Designing a minibinder for a transposase zinc-finger protein

The target is the IS204/IS1001/IS1096/IS1165 transposase zinc-finger domain-containing protein of Aerococcus viridans, or possibly one domain of it: MSHTSIIKQLCGIYDNNIDITIPKSMHLLPLEKYHEINHFVLHGVLTYKPKACMHCGVKNTGNQDTIKHGFKPAIIRLPNTATNPVLLKLQKQRFYCKHCAQTFIATI

The starting binder has 74 residues: NHHHQQQKKIAQIIRDFHQQRRSLQQQRRSLIRRVRRQFGGGAARRLIKKVRREIHDKMVLLLPRVIKKLNKLQ

Backbone model:
Amino acid sequence: MSHTSIIKQLCGIYDNNIDITIPKSMHLLPLEKYHEINHFVLHGVLTYKPKACMHCGVKNTGNQDTIKHGFKPAIIRLPNTATNPVLLKLQKQRFYCKHCAQTFIATI
Amino acid sequence: NHHHQQQKKIAQIIRDFHQQRRSLQQQRRSLIRRVRRQFGGGAARRLIKKVRREIHDKMVLLLPRVIKKLNKLQ
């Protein structure tokens, strides 16, 4: 089991499409107050290859009909227990459909 | 047999994390129980808030400790 998988398991991150960045140096702890409570901050990306556009339904054949189009940031307070204080700063992949010209955001 | 020894070290790190988490939870429960016996009303509420903050601040350090230990196994 990889170190990333171990950390995801301990934090309660079960989505395989979320890739987290493991800090190499812990000399400066990434702590942040959120709603008056200190949290350990992890950064991650949520991305995948969508099978179809969620708006018009055109299938994403060869990854050419729906393309990656930046990110929408989200802050997720990890819900294991009140005693597991991790803040996940997640970059959610934005997709653009060439057929209908609309965008949609990667979902968990 | 380096892979086997590394796997044992990882398993111990995970066990220690859960043991330390449980120990802090037990310490929090014990301290809150003591405060409720010794203090009333607003004084008890303020002290319980302080206990929860202090235990929480210790809890926040458990995952960084695991990351540090895993990084040393590289």

The target site includes helical I6, I7, L10 and C11, strand residues I37 through F40, and loops carrying M26, L29, T83 and P85. The binder meets it mainly with helix 2, supported by helix 1. All structures and effects here come from a prediction model, and real binding may differ.

Each round mutates the binder and compares it with the reference, the best design so far. The reference carries forward unless a replacement is stated.

Round 1. What does L63I, in helix 2, do?

Prediction: Binding is computed to be much weaker. L63 rests against the target's I7, L10 and F40, but the isoleucine variant cannot be placed reliably. Moving a side-chain branch closer to the backbone may disturb the fit in this particular design, though no new contacts are available to confirm that.

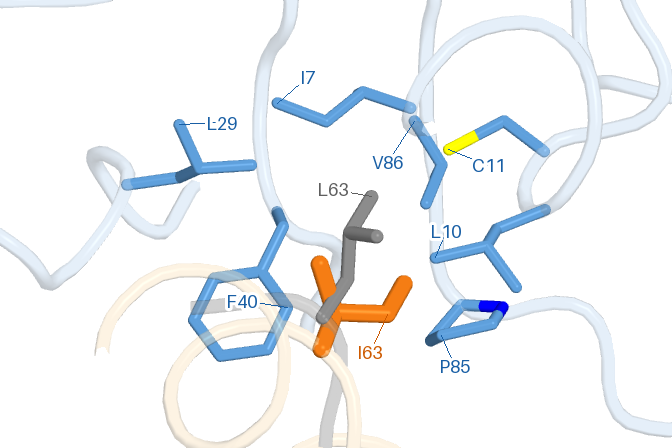
L63I is shown near target I7, L10 and F40, with the old side chain gray, the new one orange and target residues blue. Dashes in these pictures mark polar contacts in a single prediction; only those that persist from model to model count as bonds in the text.

Round 2. How does I67T, a turn farther along, fare?

Prediction: The calculation strongly disfavors it. I67 touches the target's I7, M26 and F40, whereas threonine touches only I22. Binder M59 also loses target T83, and binder N71 its hydrogen bond to the target's K24 backbone, although binder Q74 gains one to target H3. A small polar side chain probably covers this hydrophobic patch poorly.

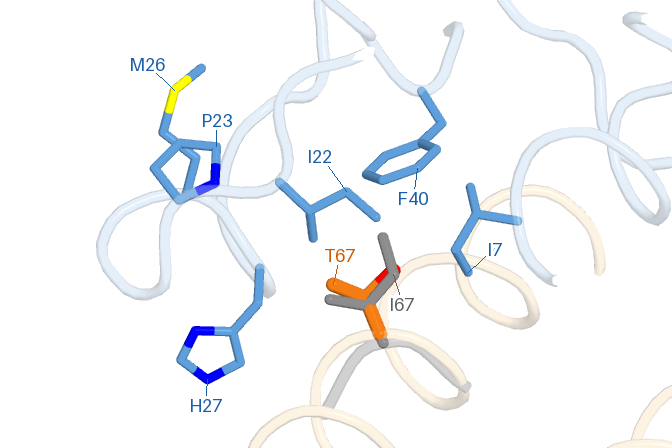
I67T is shown with target I7, I22, M26 and F40.

Round 3. What follows from F17M+H18V+R53H+V60L?

Prediction: Predicted binding is far weaker. In the reference, F17 lies on target L10, which H18 only grazes. R53 hydrogen-bonds to the target's E36 backbone near the like-charged K33, and V60 sits against target H39, F40 and P85. Leucine might crowd that spot, but the variant has no dependable pose and no single mutation can be blamed.

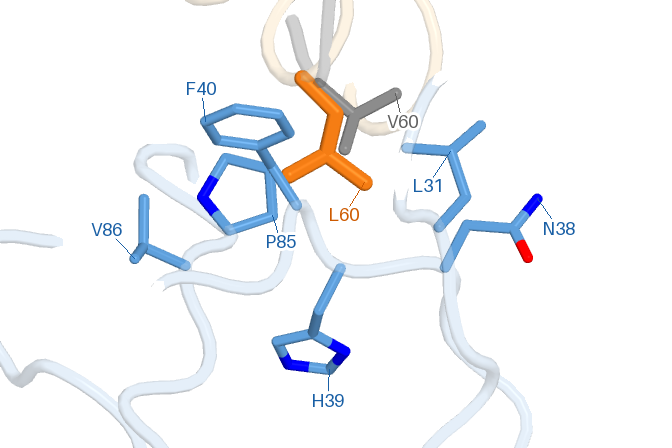
V60L is overlaid on the reference pose beside target H39, F40 and P85.

Round 4. What is the effect of H56N, in helix 2?

Prediction: It is computed to be favorable, and this variant becomes the reference. Like histidine, asparagine contacts target I37 and P85 and hydrogen-bonds to the target's N38 backbone, so the smaller polar side chain appears sufficient. Binder Q74 gains packing and a hydrogen bond with target H3, but that also happened in round 2, so the contacts do not fully explain the gain.

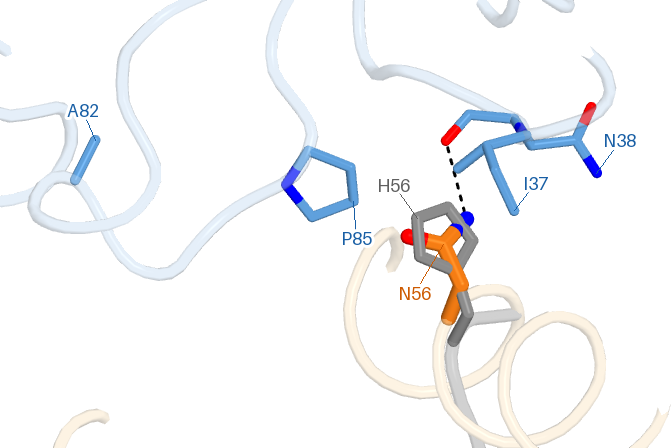
H56N is shown with target I37, N38 and P85.

Round 5. How does Q25N+N56I+L70T+Q74V compare?

Prediction: The set is heavily disfavored by the calculation. No reliable pose emerges. Isoleucine and valine lack the polar side chains with which N56 and Q74 can bond to target N38 and H3. Threonine offers less nonpolar surface than L70, which covers target H3, I6 and I7, while Q25 only brushes target T83. Several of these changes could contribute.

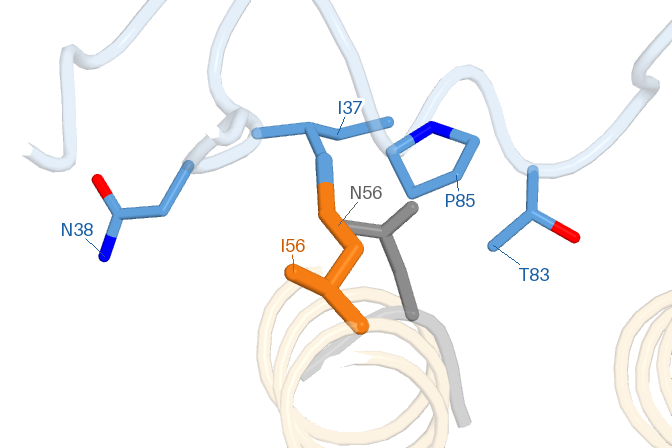
N56I is shown with target I37, N38 and P85.

Round 6. What happens with H18L+N56A+L63Y+V66L?

Prediction: Computed binding weakens sharply, leaving the binder's position uncertain. Alanine removes the amide that N56 presents to target N38. L63 fits among target I7, L10, C11 and F40, with V66 and, marginally, H18 also on L10. Tyrosine and leucine may overfill this area, though their effects are not separated.

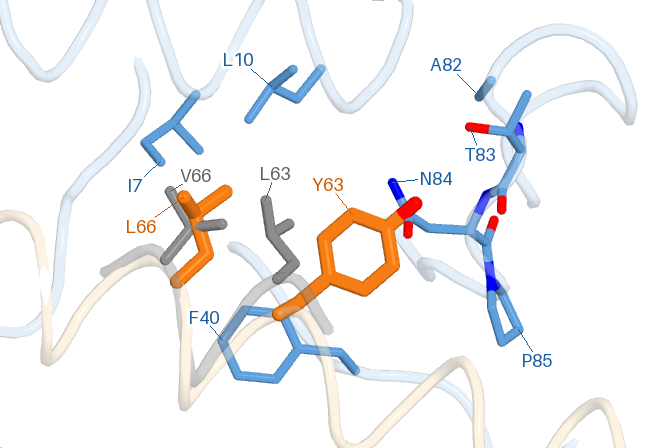
L63Y+V66L is overlaid on the reference pose near target I7, L10 and F40.

Round 7. What does R53L+M59F+L63I+K68L, all in helix 2, do?

Prediction: Predicted binding is stronger, and this combination becomes the reference. R53 has no stable contact in the preceding reference, while L53 grazes target E36 and I37. F59 packs against target T83 and P85, which methionine only skims. I63 keeps target L10, C11 and F40 but gives up I7, which binder V66 picks up. L68 touches target M26, as lysine did. In helix 1, R28 gains a hydrogen bond to the target's A82 backbone, and F17 loses target N84.

More nonpolar packing may explain the gain, but no mutation earns the credit alone. L63I, so costly in round 1, is tolerated here, suggesting that its effect depends on the surrounding sequence.

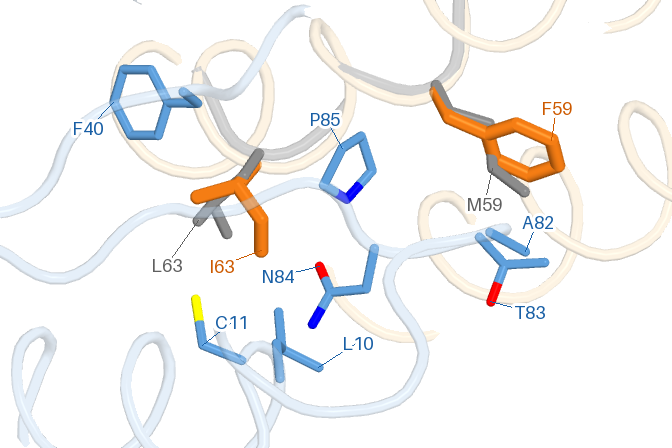
L63I+M59F is shown with target L10, C11, F40, T83 and P85.

Round 8. How does I14F+L53Y+D57Q+L70W fare?

Prediction: It is computed to be highly unfavorable, and the model finds no convincing placement. I14 and L70 both meet target I6, so enlarging both may crowd the target helix. The set also changes D57, which hydrogen-bonds to target N38, and L53 at the fringe of the site. The cause remains unresolved.

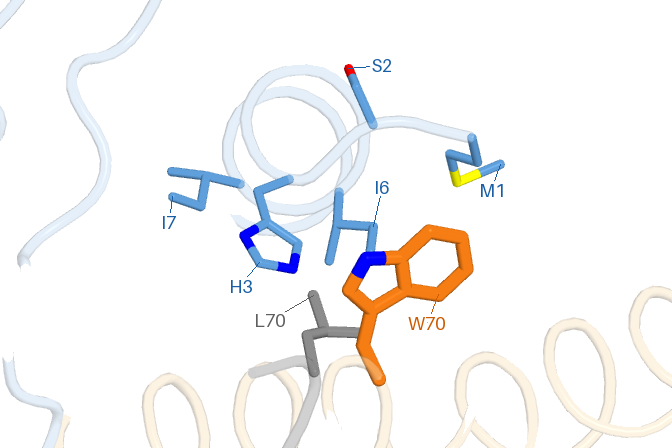
L70W is shown with target H3, I6 and I7.

Round 9. What does F59L do on its own?

Prediction: Predicted binding is essentially unchanged, and the reference keeps F59. Leucine holds on to target P85 but loses T83, and binder R21 loses its hydrogen bond to T83. Neither that bond nor an aromatic ring at position 59 seems essential.

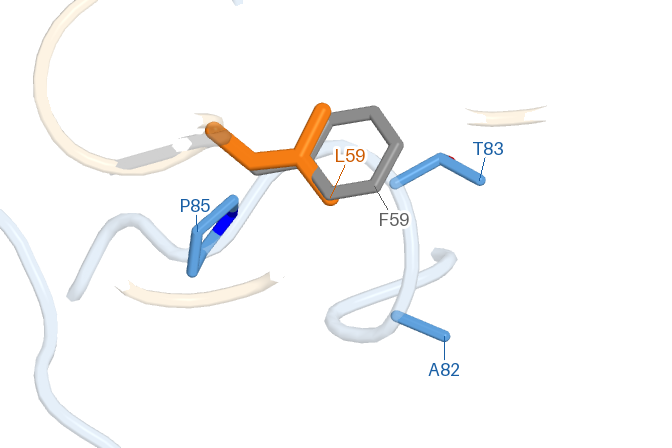
F59L is shown with target A82, T83 and P85.

Round 10. What comes of F17Y+L61I+V66M+L70V?

Prediction: The calculation disfavors it by a wide margin. L61 scarcely reaches target L29, but F17, V66 and L70 together cover the target helix from H3 to L10. Adding a hydroxyl, lengthening one side chain and shortening another could spoil that fit. Without a trustworthy pose, this is only an inference.

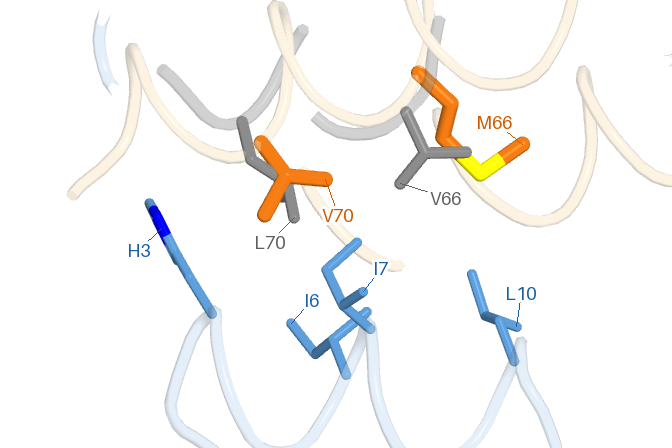
L70V+V66M is overlaid on the reference pose beside target H3, I6, I7 and L10.

Round 11. What is the effect of R21E+L61N+P64A+L68F?

Prediction: Binding is expected to be much weaker. E21 loses the packing and hydrogen bond that arginine makes with target T83. A64 keeps target M26 and F40 but loses L29, and position 61 remains marginal. F68 adds target K24 and S25 to its M26 contact, and binder N71 gains target I22. However, binder R28, V60 and I63 lose target A82, H39 and L10, respectively. Gains at the edge apparently fail to offset losses across the site.

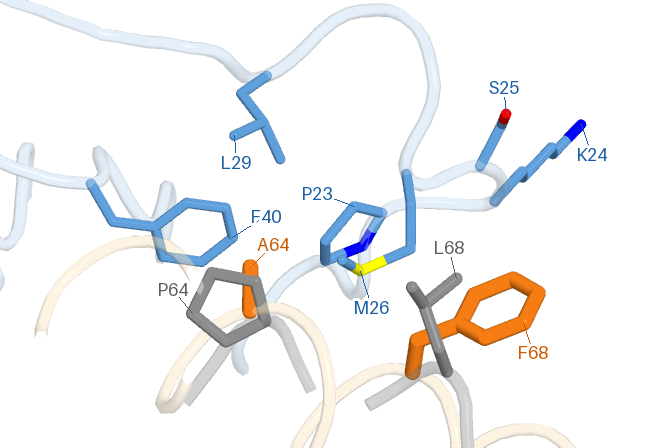
P64A+L68F is shown with target K24, M26, L29 and F40.

Round 12. How does H18F+R21K+D57R+L70F compare?

Prediction: Predicted binding is again far weaker, with no settled pose. H18 is peripheral, but R21 and D57 hydrogen-bond to target T83 and N38, and the replacements alter their geometry and, at 57, the charge. Phenylalanine may also fit target H3, I6 and I7 less well than L70. These possibilities cannot be told apart.

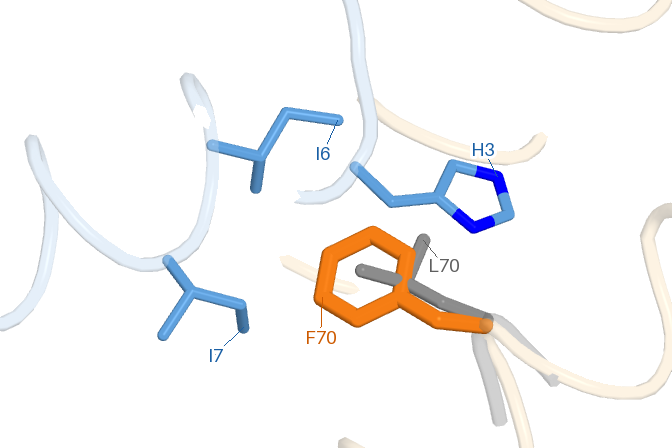
L70F is overlaid on the reference pose with target H3, I6 and I7.

Round 13. What does F59W do on its own?

Prediction: The mutation is computed to be unfavorable. Tryptophan still touches target T83 and P85, but binder R21 and Q25 both lose contact with T83. Since leucine costs the R21 hydrogen bond without a penalty, the likelier problem is that the larger ring disrupts helix 1 packing against this loop.

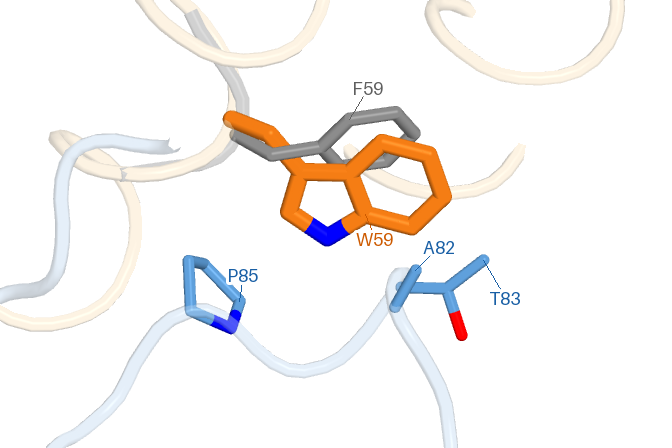
F59W is shown with target A82, T83 and P85.

Round 14. What happens with R28F+L61I+I63R+P64I?

Prediction: The calculation strongly disfavors the set and cannot place the binder with confidence. Arginine brings a charge where I63 meets target L10, C11 and F40, a plausible penalty. Yet phenylalanine also cannot supply R28's side-chain bond to target A82, and P64 is replaced where it meets target M26, L29 and F40. The lightly engaged L61 changes too, so blame cannot be assigned.

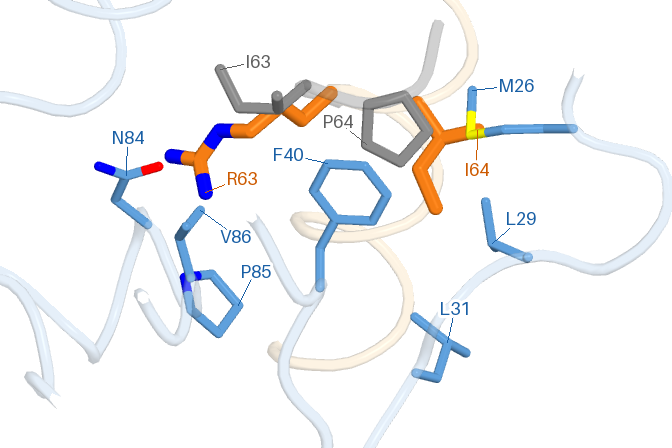
I63R+P64I is overlaid on the reference pose near target M26, L29, F40 and P85.

Round 15. How does L53F+P64L+V66A+L68M fare?

Prediction: Computed binding is much weaker, and the pose is unreliable. Alanine shortens V66, which contacts target I7 and L10, while L53 at the fringe and L68 on target M26 also change. Replacing P64 may alter both its packing and the shape of helix 2, since proline often bends a helix. None of these effects is isolated.

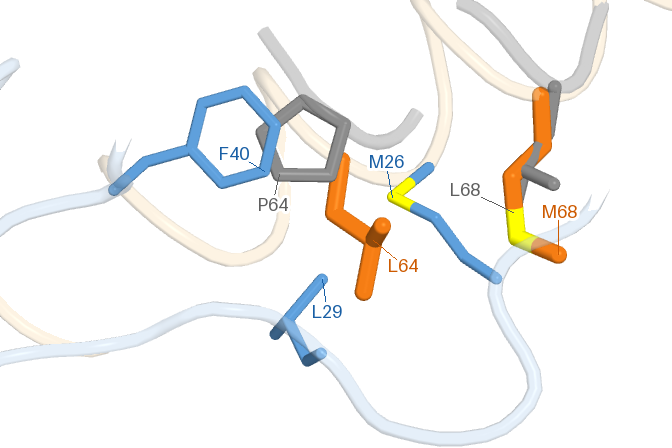
P64L+L68M is overlaid on the reference pose with target M26, L29 and F40.

Round 16. What does the reversal I63L do?

Prediction: It makes little difference to predicted binding, so I63 stays. Leucine keeps target L10, C11 and F40 and regains I7, which binder V66 releases. The patch stays covered either way, which may explain the tie. It also suggests that L63I does not drive the gain in round 7.

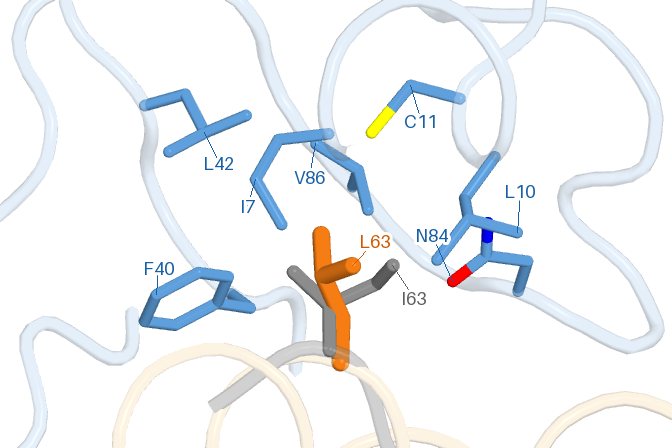
I63L is shown with target I7, L10, C11 and F40.

Round 17. What follows from K49R+I63V+I67W+L68W?

Prediction: Predicted binding is weaker. W67 spreads over target H3, T4, I7, I22, P23, K24 and M26 and hydrogen-bonds to the P23 backbone, but it loses F40. V63 trades target L10 for I7, W68 leaves target M26, and R49 loses lysine's faint contact with target E36. Binder R21 and N71 lose hydrogen bonds to target T83 and P23, and binder L70 loses target I7. The wider reach of tryptophan may come at its neighbors' expense, though it is not tested alone.

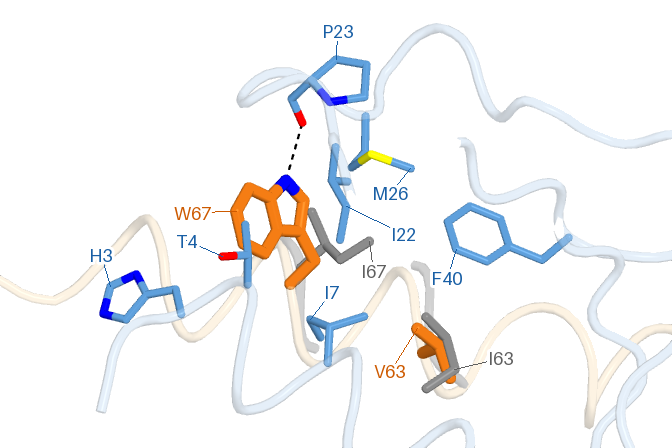
I67W+I63V is shown with target I7, I22, P23, M26 and F40.

The best design is the reference from round 7, carrying R53L+H56N+M59F+L63I+K68L. Its modelled interface is confident, and its predicted binding is much stronger than that of the starting binder.

Its sequence is: NHHHQQQKKIAQIIRDFHQQRRSLQQQRRSLIRRVRRQFGGGAARRLIKKVRLEINDKFVLLIPRVILKLNKLQ

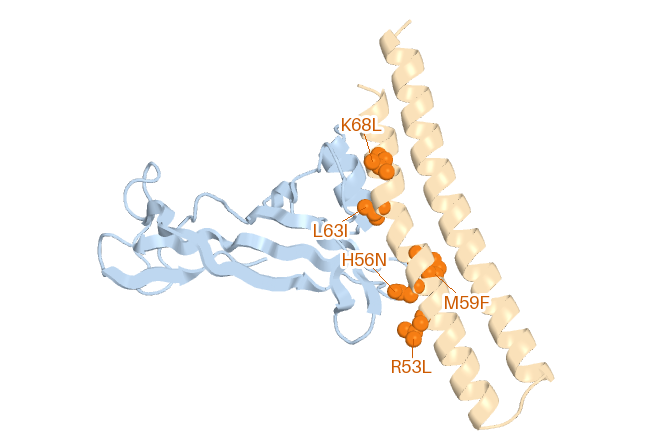
The final complex is shown with the target pale blue, the binder pale orange and side chains that differ from the start as orange spheres.

The predictions favor a closely fitted hydrophobic face on helix 2. Binder V60, I63, P64 and I67 surround target F40, while V66 and L70 cover the target helix with help from I10, I14 and F17, and L68 rests on target M26. Position 67 does better with isoleucine than threonine. Position 63 accepts leucine or isoleucine in the final design, but only leucine of the two in the starting one. Position 59, beside target P85, suits phenylalanine or leucine.

Polar side chains line the edges. Asparagine is favored over histidine at 56, where it joins D57 in bonding to target N38. Binder R21, R28 and N71 bond to target T83, the A82 backbone and the P23 and K24 backbone, respectively.

The calculations argue against tryptophan at 59 and against a small polar residue at 67. They also disfavor every set that replaces P64 or L70, adds tyrosine or arginine at 63, or makes 56 nonpolar, although those mutations are never tested alone. Overall, they favor side chains that fit the target's nonpolar patch without displacing their neighbors.